Sequence variation in a minibinder directed at an Acidiferrobacter protein

The target was the oxidative damage protection protein from Acidiferrobacter.

Target sequence: MVQCRVLKRSAPGLERPPYPGELGQRIYDEVSQEAWRQWLDQLSVLMNDHHLNTADPDSQNDIEAMMRAFLFEGRPPVVKAAGGKK

Starting binder sequence: SGKFKELVKDYVKGKVHSVYLILVLGAAGPREFAEMLSELSEKELEIFFSIFLNRFGVNEEAIDFMNDIFEKAKDEEKRERLKRAFERVKKRLQ

Here is the predicted structure of the unmutated complex.
């Protein structure tokens, strides 16, 4: 059981950290199994529906920032527009 | 499953960045991920292990993380194959 930051309640946690190091440990401590599935579902949608430039270093930072915003700030991921056109 | 193998192929072709392979690492439980790794060729395995170690470093915590995944492989022959490929990449990066 963890105090899930995404669900804002106690919920079953992950069996183990999804990554090694500080990031994996923080997710393990603060993110429930259900919330982790929600993030992975959202990421799958972003990868399938958005043409993220996977070779672009800015896209890399955006993805990790979206993950941290979703998991730790309770916000849905937002894909930054590359051109910023209105 | 098959999606992971296709991502590795796309990485080899330069169509995706390595960060997407790392993000998929968290998509499956350890047993399922061990099976997905077992489906990769020797070349694909070494590519993935290089990406992993470059992202997280060659250190005890990263090594233990991957070894725990290997222990979930049910087939001793598959487990040994994964361990040997991982050792080759560790030595190359040290």

All structures and outcomes described here came from computational prediction, and none was measured in a laboratory.

The first step was Lys15Arg + Ile22Lys. Binder Lys15, in a loop, had made a backbone hydrogen bond to target Thr54, and Ile22, in helix 2, had rested against target Tyr19. Introduced into this binder, the pair was a predicted setback for binding, and the starting sequence remained the working design. The variant could not be placed reliably on the target. A charge beside the tyrosine ring may have been unfavorable, but neither mutation was tested alone.

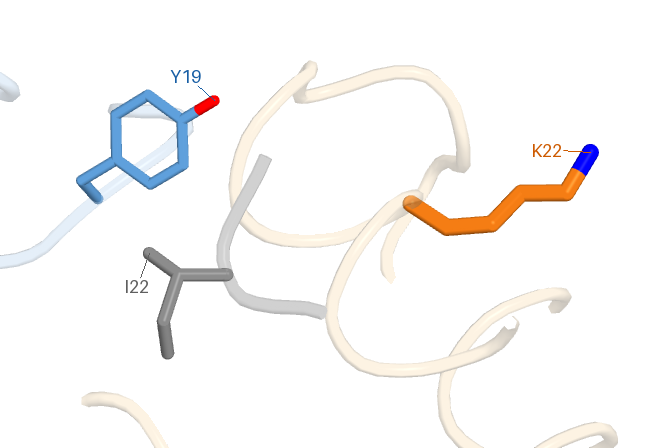
Binder Ile22Lys beside target Tyr19, with the variant laid onto the earlier pose, the old side chain gray, the new one orange and the target blue. Only one of the repeated predictions is pictured each time, with dashes for its possible hydrogen bonds; the text goes by what most predictions agree on, which may be fewer bonds.

The second step, Phe52Ile, replaced a ring in binder helix 4 that lay against target Pro20. Compared with the working design, the variant was computed to bind worse. No dependable binding arrangement emerged. Proline stacks well on aromatic faces, and a branched side chain probably made a poor substitute.

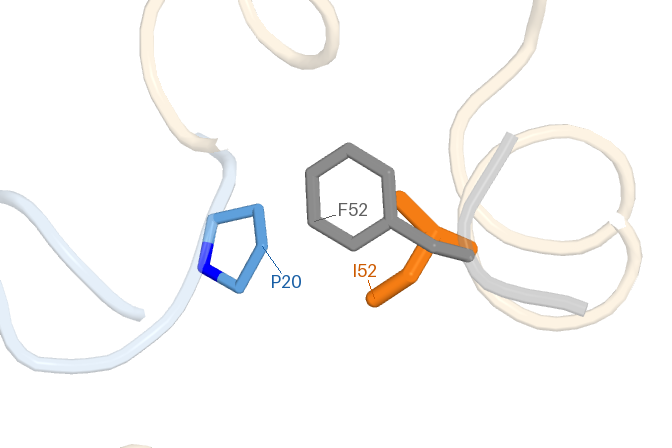
Binder Phe52Ile with target Pro20.

Val16Ile enlarged a binder loop residue that only grazed target Thr54. Under this mutation, predicted affinity held about steady, and valine was retained. Isoleucine made the same marginal contact, while binder Tyr20 gained one with target Leu52. The extra carbon apparently found little to engage.

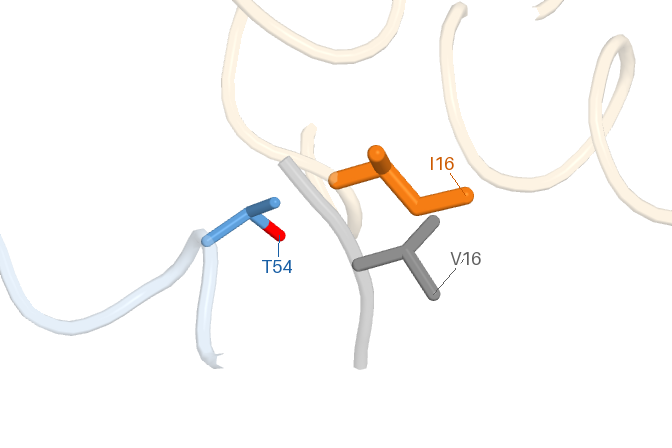
Binder Val16Ile with target Thr54.

Val19Leu altered a position in binder helix 2 that had no consistent contact with the target. With this change, predicted binding went up, and the variant became the working design. The leucine reached target Ile63, as did binder His17, and binder Tyr20 gained contacts with target Leu43 and Ser44. The longer side chain seems to have closed a gap against the target's hydrophobic helical surface.

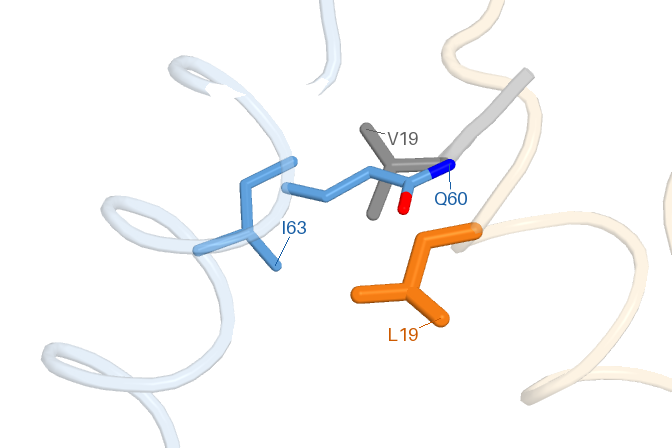
Binder Val19Leu with target Gln60 and Ile63.

Pro30Asp followed, in binder helix 3, where the proline had sat against target Glu15 and Arg16. In this binder, the mutation was a large setback for modelled binding. The complex was too uncertain to interpret. Although aspartate can pair with arginine, repulsion from the glutamate or loss of proline's rigid shape may have mattered more.

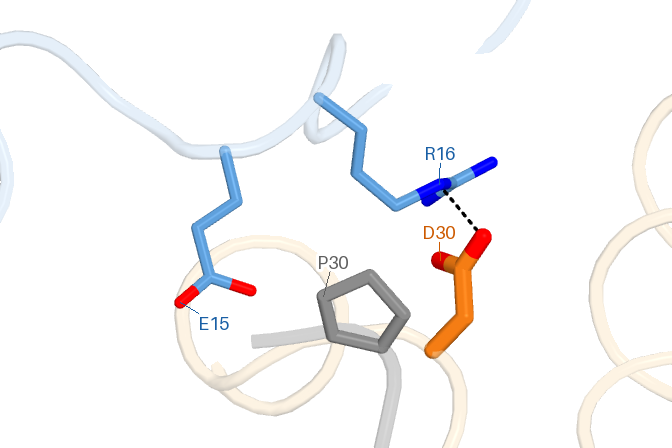
Binder Pro30Asp with target Glu15 and Arg16.

The sixth step, Phe52Ser, put a small polar group in place of the binder ring adjoining target Pro20. Relative to the working design, predicted binding was far worse. The variant had no well-defined position on the target. Serine offers neither an aromatic face nor hydrophobic bulk, which could explain the size of the loss.

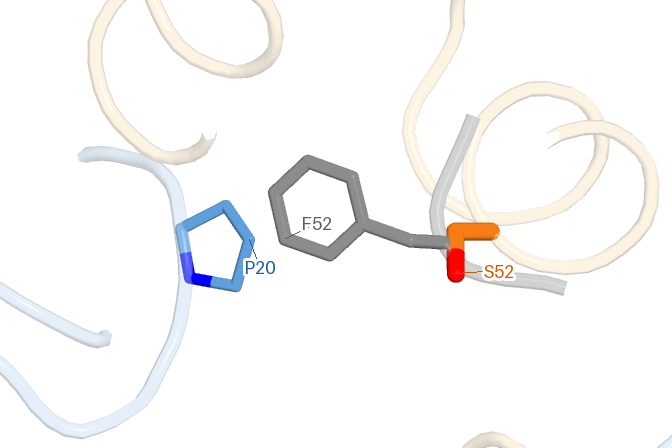
Binder Phe52Ser with target Pro20.

Leu25Phe changed a residue in binder helix 2 that had touched target Tyr19 at the start but had no regular partner in the working design. Under this mutation, computed affinity went down. Phenylalanine found no regular partner either, so the contacts did not explain the result.

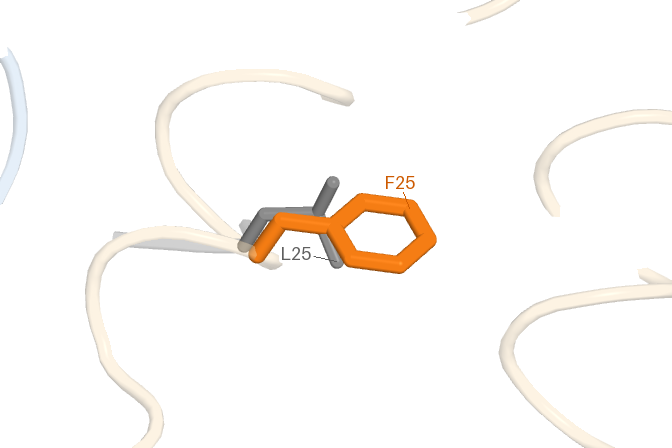
Binder Leu25Phe, with no target residue near enough to be drawn.

The eighth step applied Phe52Ile to the binder carrying Leu19, in which the phenylalanine still met target Pro20. Here, predicted binding fell. Isoleucine did not maintain that contact, and binder Glu61 lost both its packing against target Pro20 and its hydrogen bond to the backbone of target Gly21. New contacts from binder Leu19 to target Tyr19 and from binder Arg55 to target Gln60 apparently could not offset the looser hold on this loop.

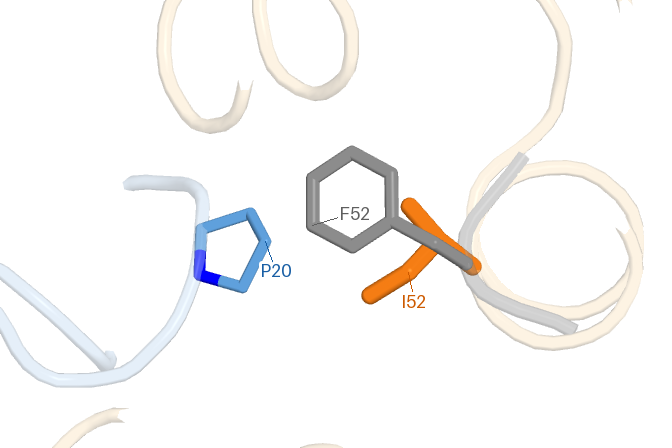
Phe52Ile in the Leu19 binder, with target Pro20.

Tyr11Arg lay in binder helix 1, where the tyrosine had made no persistent contact with the target. Once introduced, it was a severe setback for predicted binding. No trustworthy complex was obtained, and the contacts offered no explanation. One possibility is that the tyrosine supported the binder's own fold.

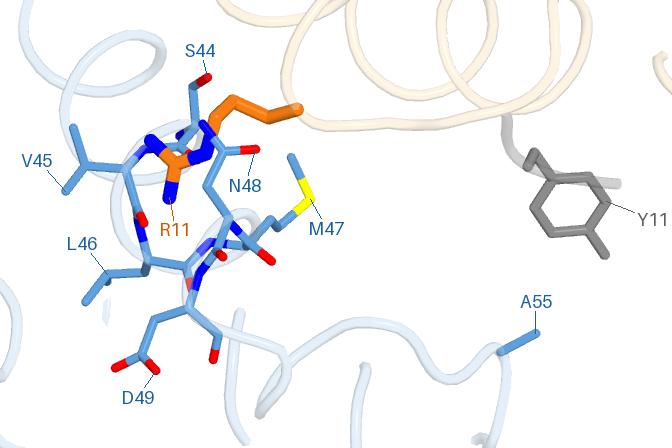
Binder Tyr11Arg laid onto the earlier pose, with target Ser44 through Asp49 and Ala55.

The tenth step was Gly14Tyr + Phe65Trp. Binder Gly14, in a loop, had no stable target contact, whereas Phe65, in helix 5, lay against target Arg16, Pro18, Tyr19 and Pro20. Set against the working design, the pair was predicted to bind far worse. The binding geometry was left unresolved. Tryptophan may have crowded the target loop, or the binder loop may have needed glycine's flexibility.

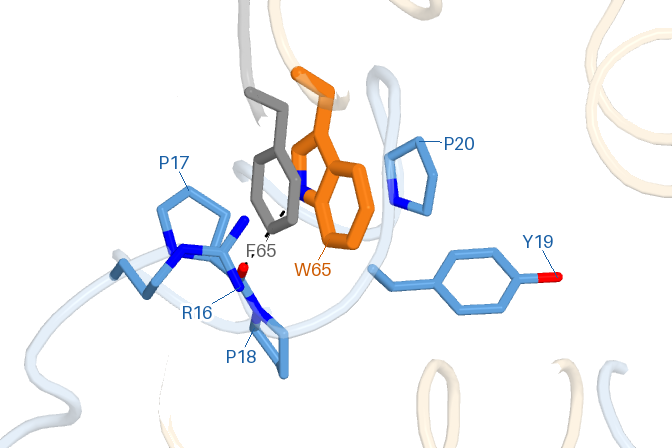
Binder Phe65Trp with target Arg16, Pro17, Pro18, Tyr19 and Pro20.

Next came Leu23Lys + Glu61Asp. Binder Leu23, in helix 2, had contacted target Tyr19, Trp36 and Met67, with a backbone hydrogen bond to Trp36. Binder Glu61, in helix 5, had touched target Pro20 and bonded to the Gly21 backbone. Under these mutations, expected affinity declined. Lysine instead formed a hydrogen bond to target Ser44, and aspartate merely touched Gly21. Binder Tyr20 lost target Leu43 and Ser44, and binder Ile69 lost target Arg16. Either the redirected lysine or the shorter reach of aspartate could have been responsible.

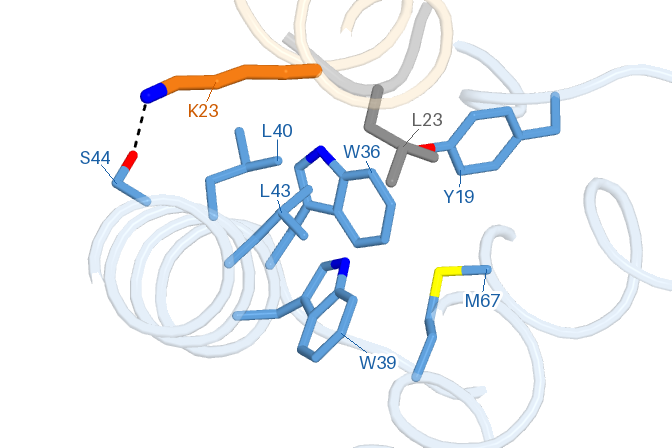
Binder Leu23Lys with target residues including Tyr19, Trp36, Ser44 and Met67.

Gly26Ser + Phe65Tyr altered a glycine in binder helix 2 that brushed target Pro18 and Trp36, together with the ring lying along the target loop from Arg16 to Pro20. For this pair, modelled binding dropped sharply. The variant could not be docked with confidence. Both mutations added a hydroxyl where space may have been tight, though their effects could not be separated.

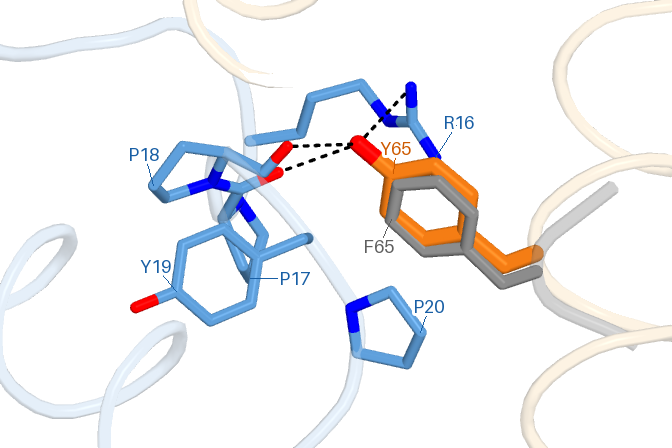
Binder Phe65Tyr with the target loop from Arg16 to Pro20.

Phe33Gln replaced a residue in binder helix 3 that had no sustained target contact. Introduced into this binder, it was a predicted improvement and joined Leu19 in the working design. The glutamine formed a hydrogen bond to target Arg16, which also gained a backbone hydrogen bond with binder Phe65 and lost its contact with binder Ile69. An amide able to accept a hydrogen bond probably suited the arginine better than the ring had.

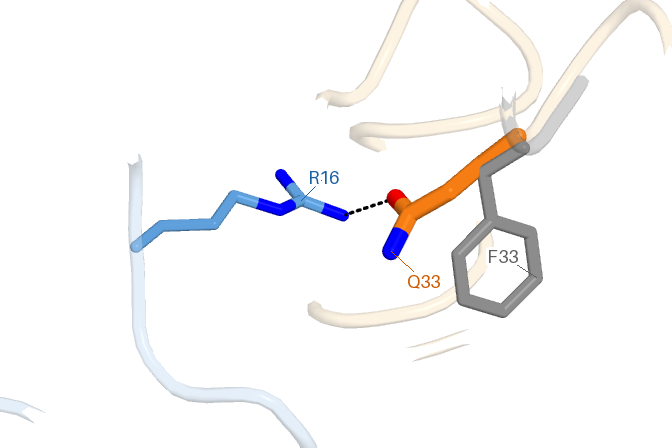
Binder Phe33Gln with target Arg16.

The fourteenth step made Phe52Ile in the binder now carrying Gln33, again replacing the ring against target Pro20. In comparison with the working design, computed binding was far worse. Isoleucine made no lasting contact, and binder Glu61 exchanged its Pro20 contact and Gly21 hydrogen bond for simple packing against target Gly21. Binder Leu19 gained target Tyr19. The recurring pattern suggested that the ring helped position the target loop for the glutamate.

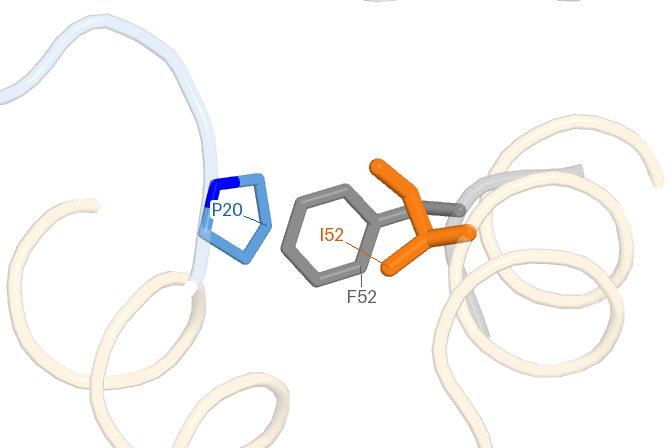
Phe52Ile in the Gln33 binder, with target Pro20.

Tyr20Phe + Leu23Phe changed neighbors on one face of binder helix 2. The tyrosine had contacted target Leu43, Ser44 and Met47, and the leucine target Tyr19, Trp36, Trp39, Leu40 and Met67. Under the pair, predicted affinity rose, and both mutations entered the working design. Those contacts persisted, as did the backbone hydrogen bond to Trp36, while binder Phe20 added target Leu40 and binder Phe23 added target Leu43 and Ile63. Binder His17 also gained a hydrogen bond to target Ser59, and binder Leu19 reached target Gln60. Fuller coverage of the hydrophobic helices was a plausible cause, but neither mutation could be credited alone.

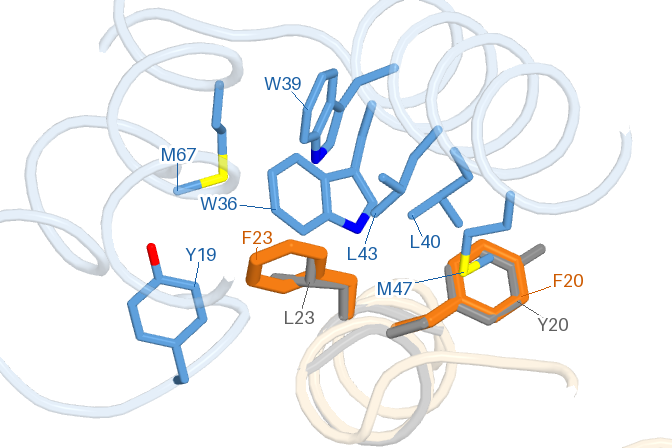
Binder Tyr20Phe + Leu23Phe with target Tyr19, Trp36, Trp39, Leu40, Leu43, Met47 and Met67.

Phe23Asp substituted a small acid for the binder ring lying among target Tyr19, Trp36, Trp39, Leu40, Leu43, Ile63 and Met67. With this mutation, predicted binding stayed about level, and phenylalanine was kept. Aspartate formed hydrogen bonds to target Tyr19 and Trp39, still packed against Tyr19 and Trp36, and preserved the backbone bond to Trp36. Binder Glu61 lost its hold on target Pro20 and Gly21. Tyrosine and tryptophan can donate hydrogen bonds, and these may have compensated for the reduced packing.

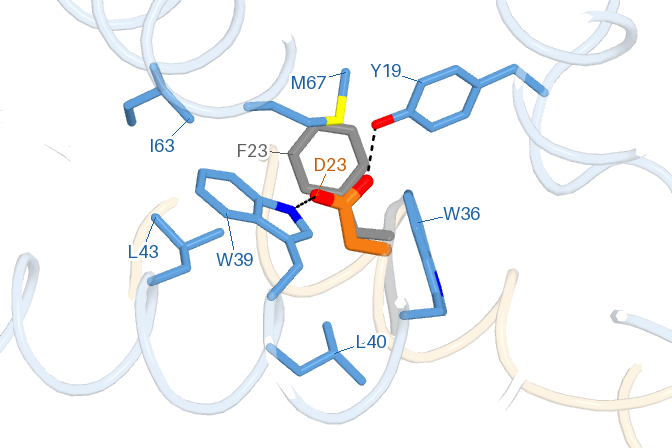
Binder Phe23Asp with target residues including Tyr19, Trp36 and Trp39.

Phe20Lys replaced the binder ring covering target Leu40, Leu43, Ser44 and Met47. In this binder, it was a setback for expected binding. Lysine formed a hydrogen bond to Ser44 and still touched Met47, but no longer engaged the leucines. Binder His17 gained target Met47 while losing its bond to Ser59, and binder Phe23 lost target Ile63. The new polar interaction seemingly did not repay the lost hydrophobic contact.

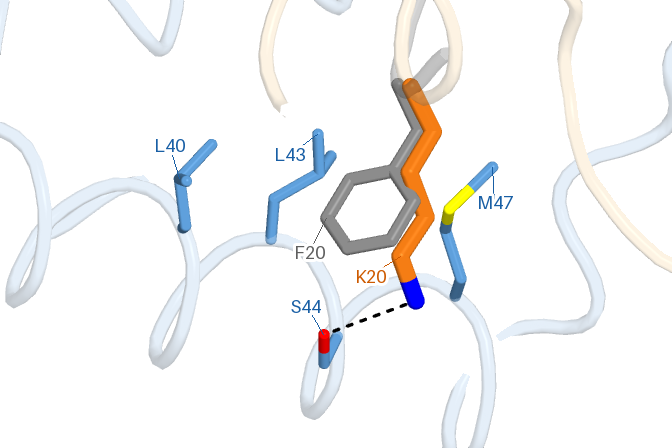
Binder Phe20Lys with target Leu40, Leu43, Ser44 and Met47.

The best design of the series carried Val19Leu + Tyr20Phe + Leu23Phe + Phe33Gln. It was predicted to bind far better than the starting sequence, and its interface was modelled with confidence.

Final binder sequence: SGKFKELVKDYVKGKVHSLFLIFVLGAAGPREQAEMLSELSEKELEIFFSIFLNRFGVNEEAIDFMNDIFEKAKDEEKRERLKRAFERVKKRLQ

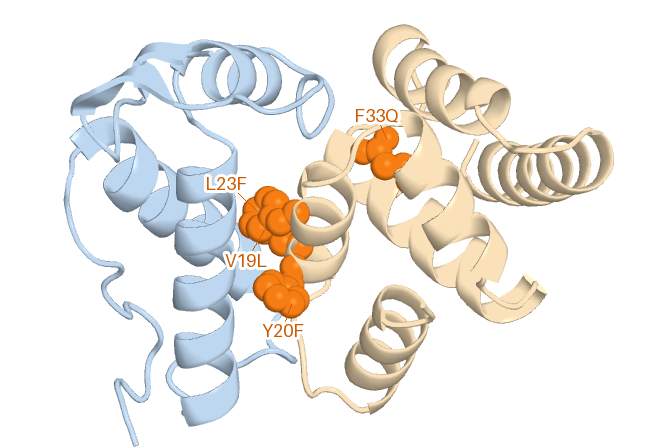
The whole final complex, with the target pale blue, the binder pale orange and side chains that differ from the start as orange spheres.

Taken together, the predictions favored a binder that engaged both the target's helices and its proline-rich loop. Against the helices, they preferred leucine to valine at binder position 19, facing target Ile63, and an aromatic side chain to lysine at position 20, over target Leu40, Leu43 and Met47. Binder position 23 accepted either a broadly packing phenylalanine or an aspartate bonded to target Tyr19 and Trp39. Binder His17 and the salt bridge from binder Arg55 to target Glu64 bordered this region but were never varied.

Along the loop, the predictions favored phenylalanine at binder position 52 against target Pro20, proline at position 30 beside target Glu15 and Arg16, and glutamine at position 33 as a partner for that arginine. Binder Ile22, Phe56, Glu61 and Phe65 also held the loop, as did a salt bridge from binder Asp68 to target Arg16. The predictions disfavored isoleucine or serine at binder position 52, aspartate at 30, arginine at 11 and phenylalanine at 25. Larger rings at 65 and lysine at 22 or 23 also fared poorly, although each was tested only alongside another mutation.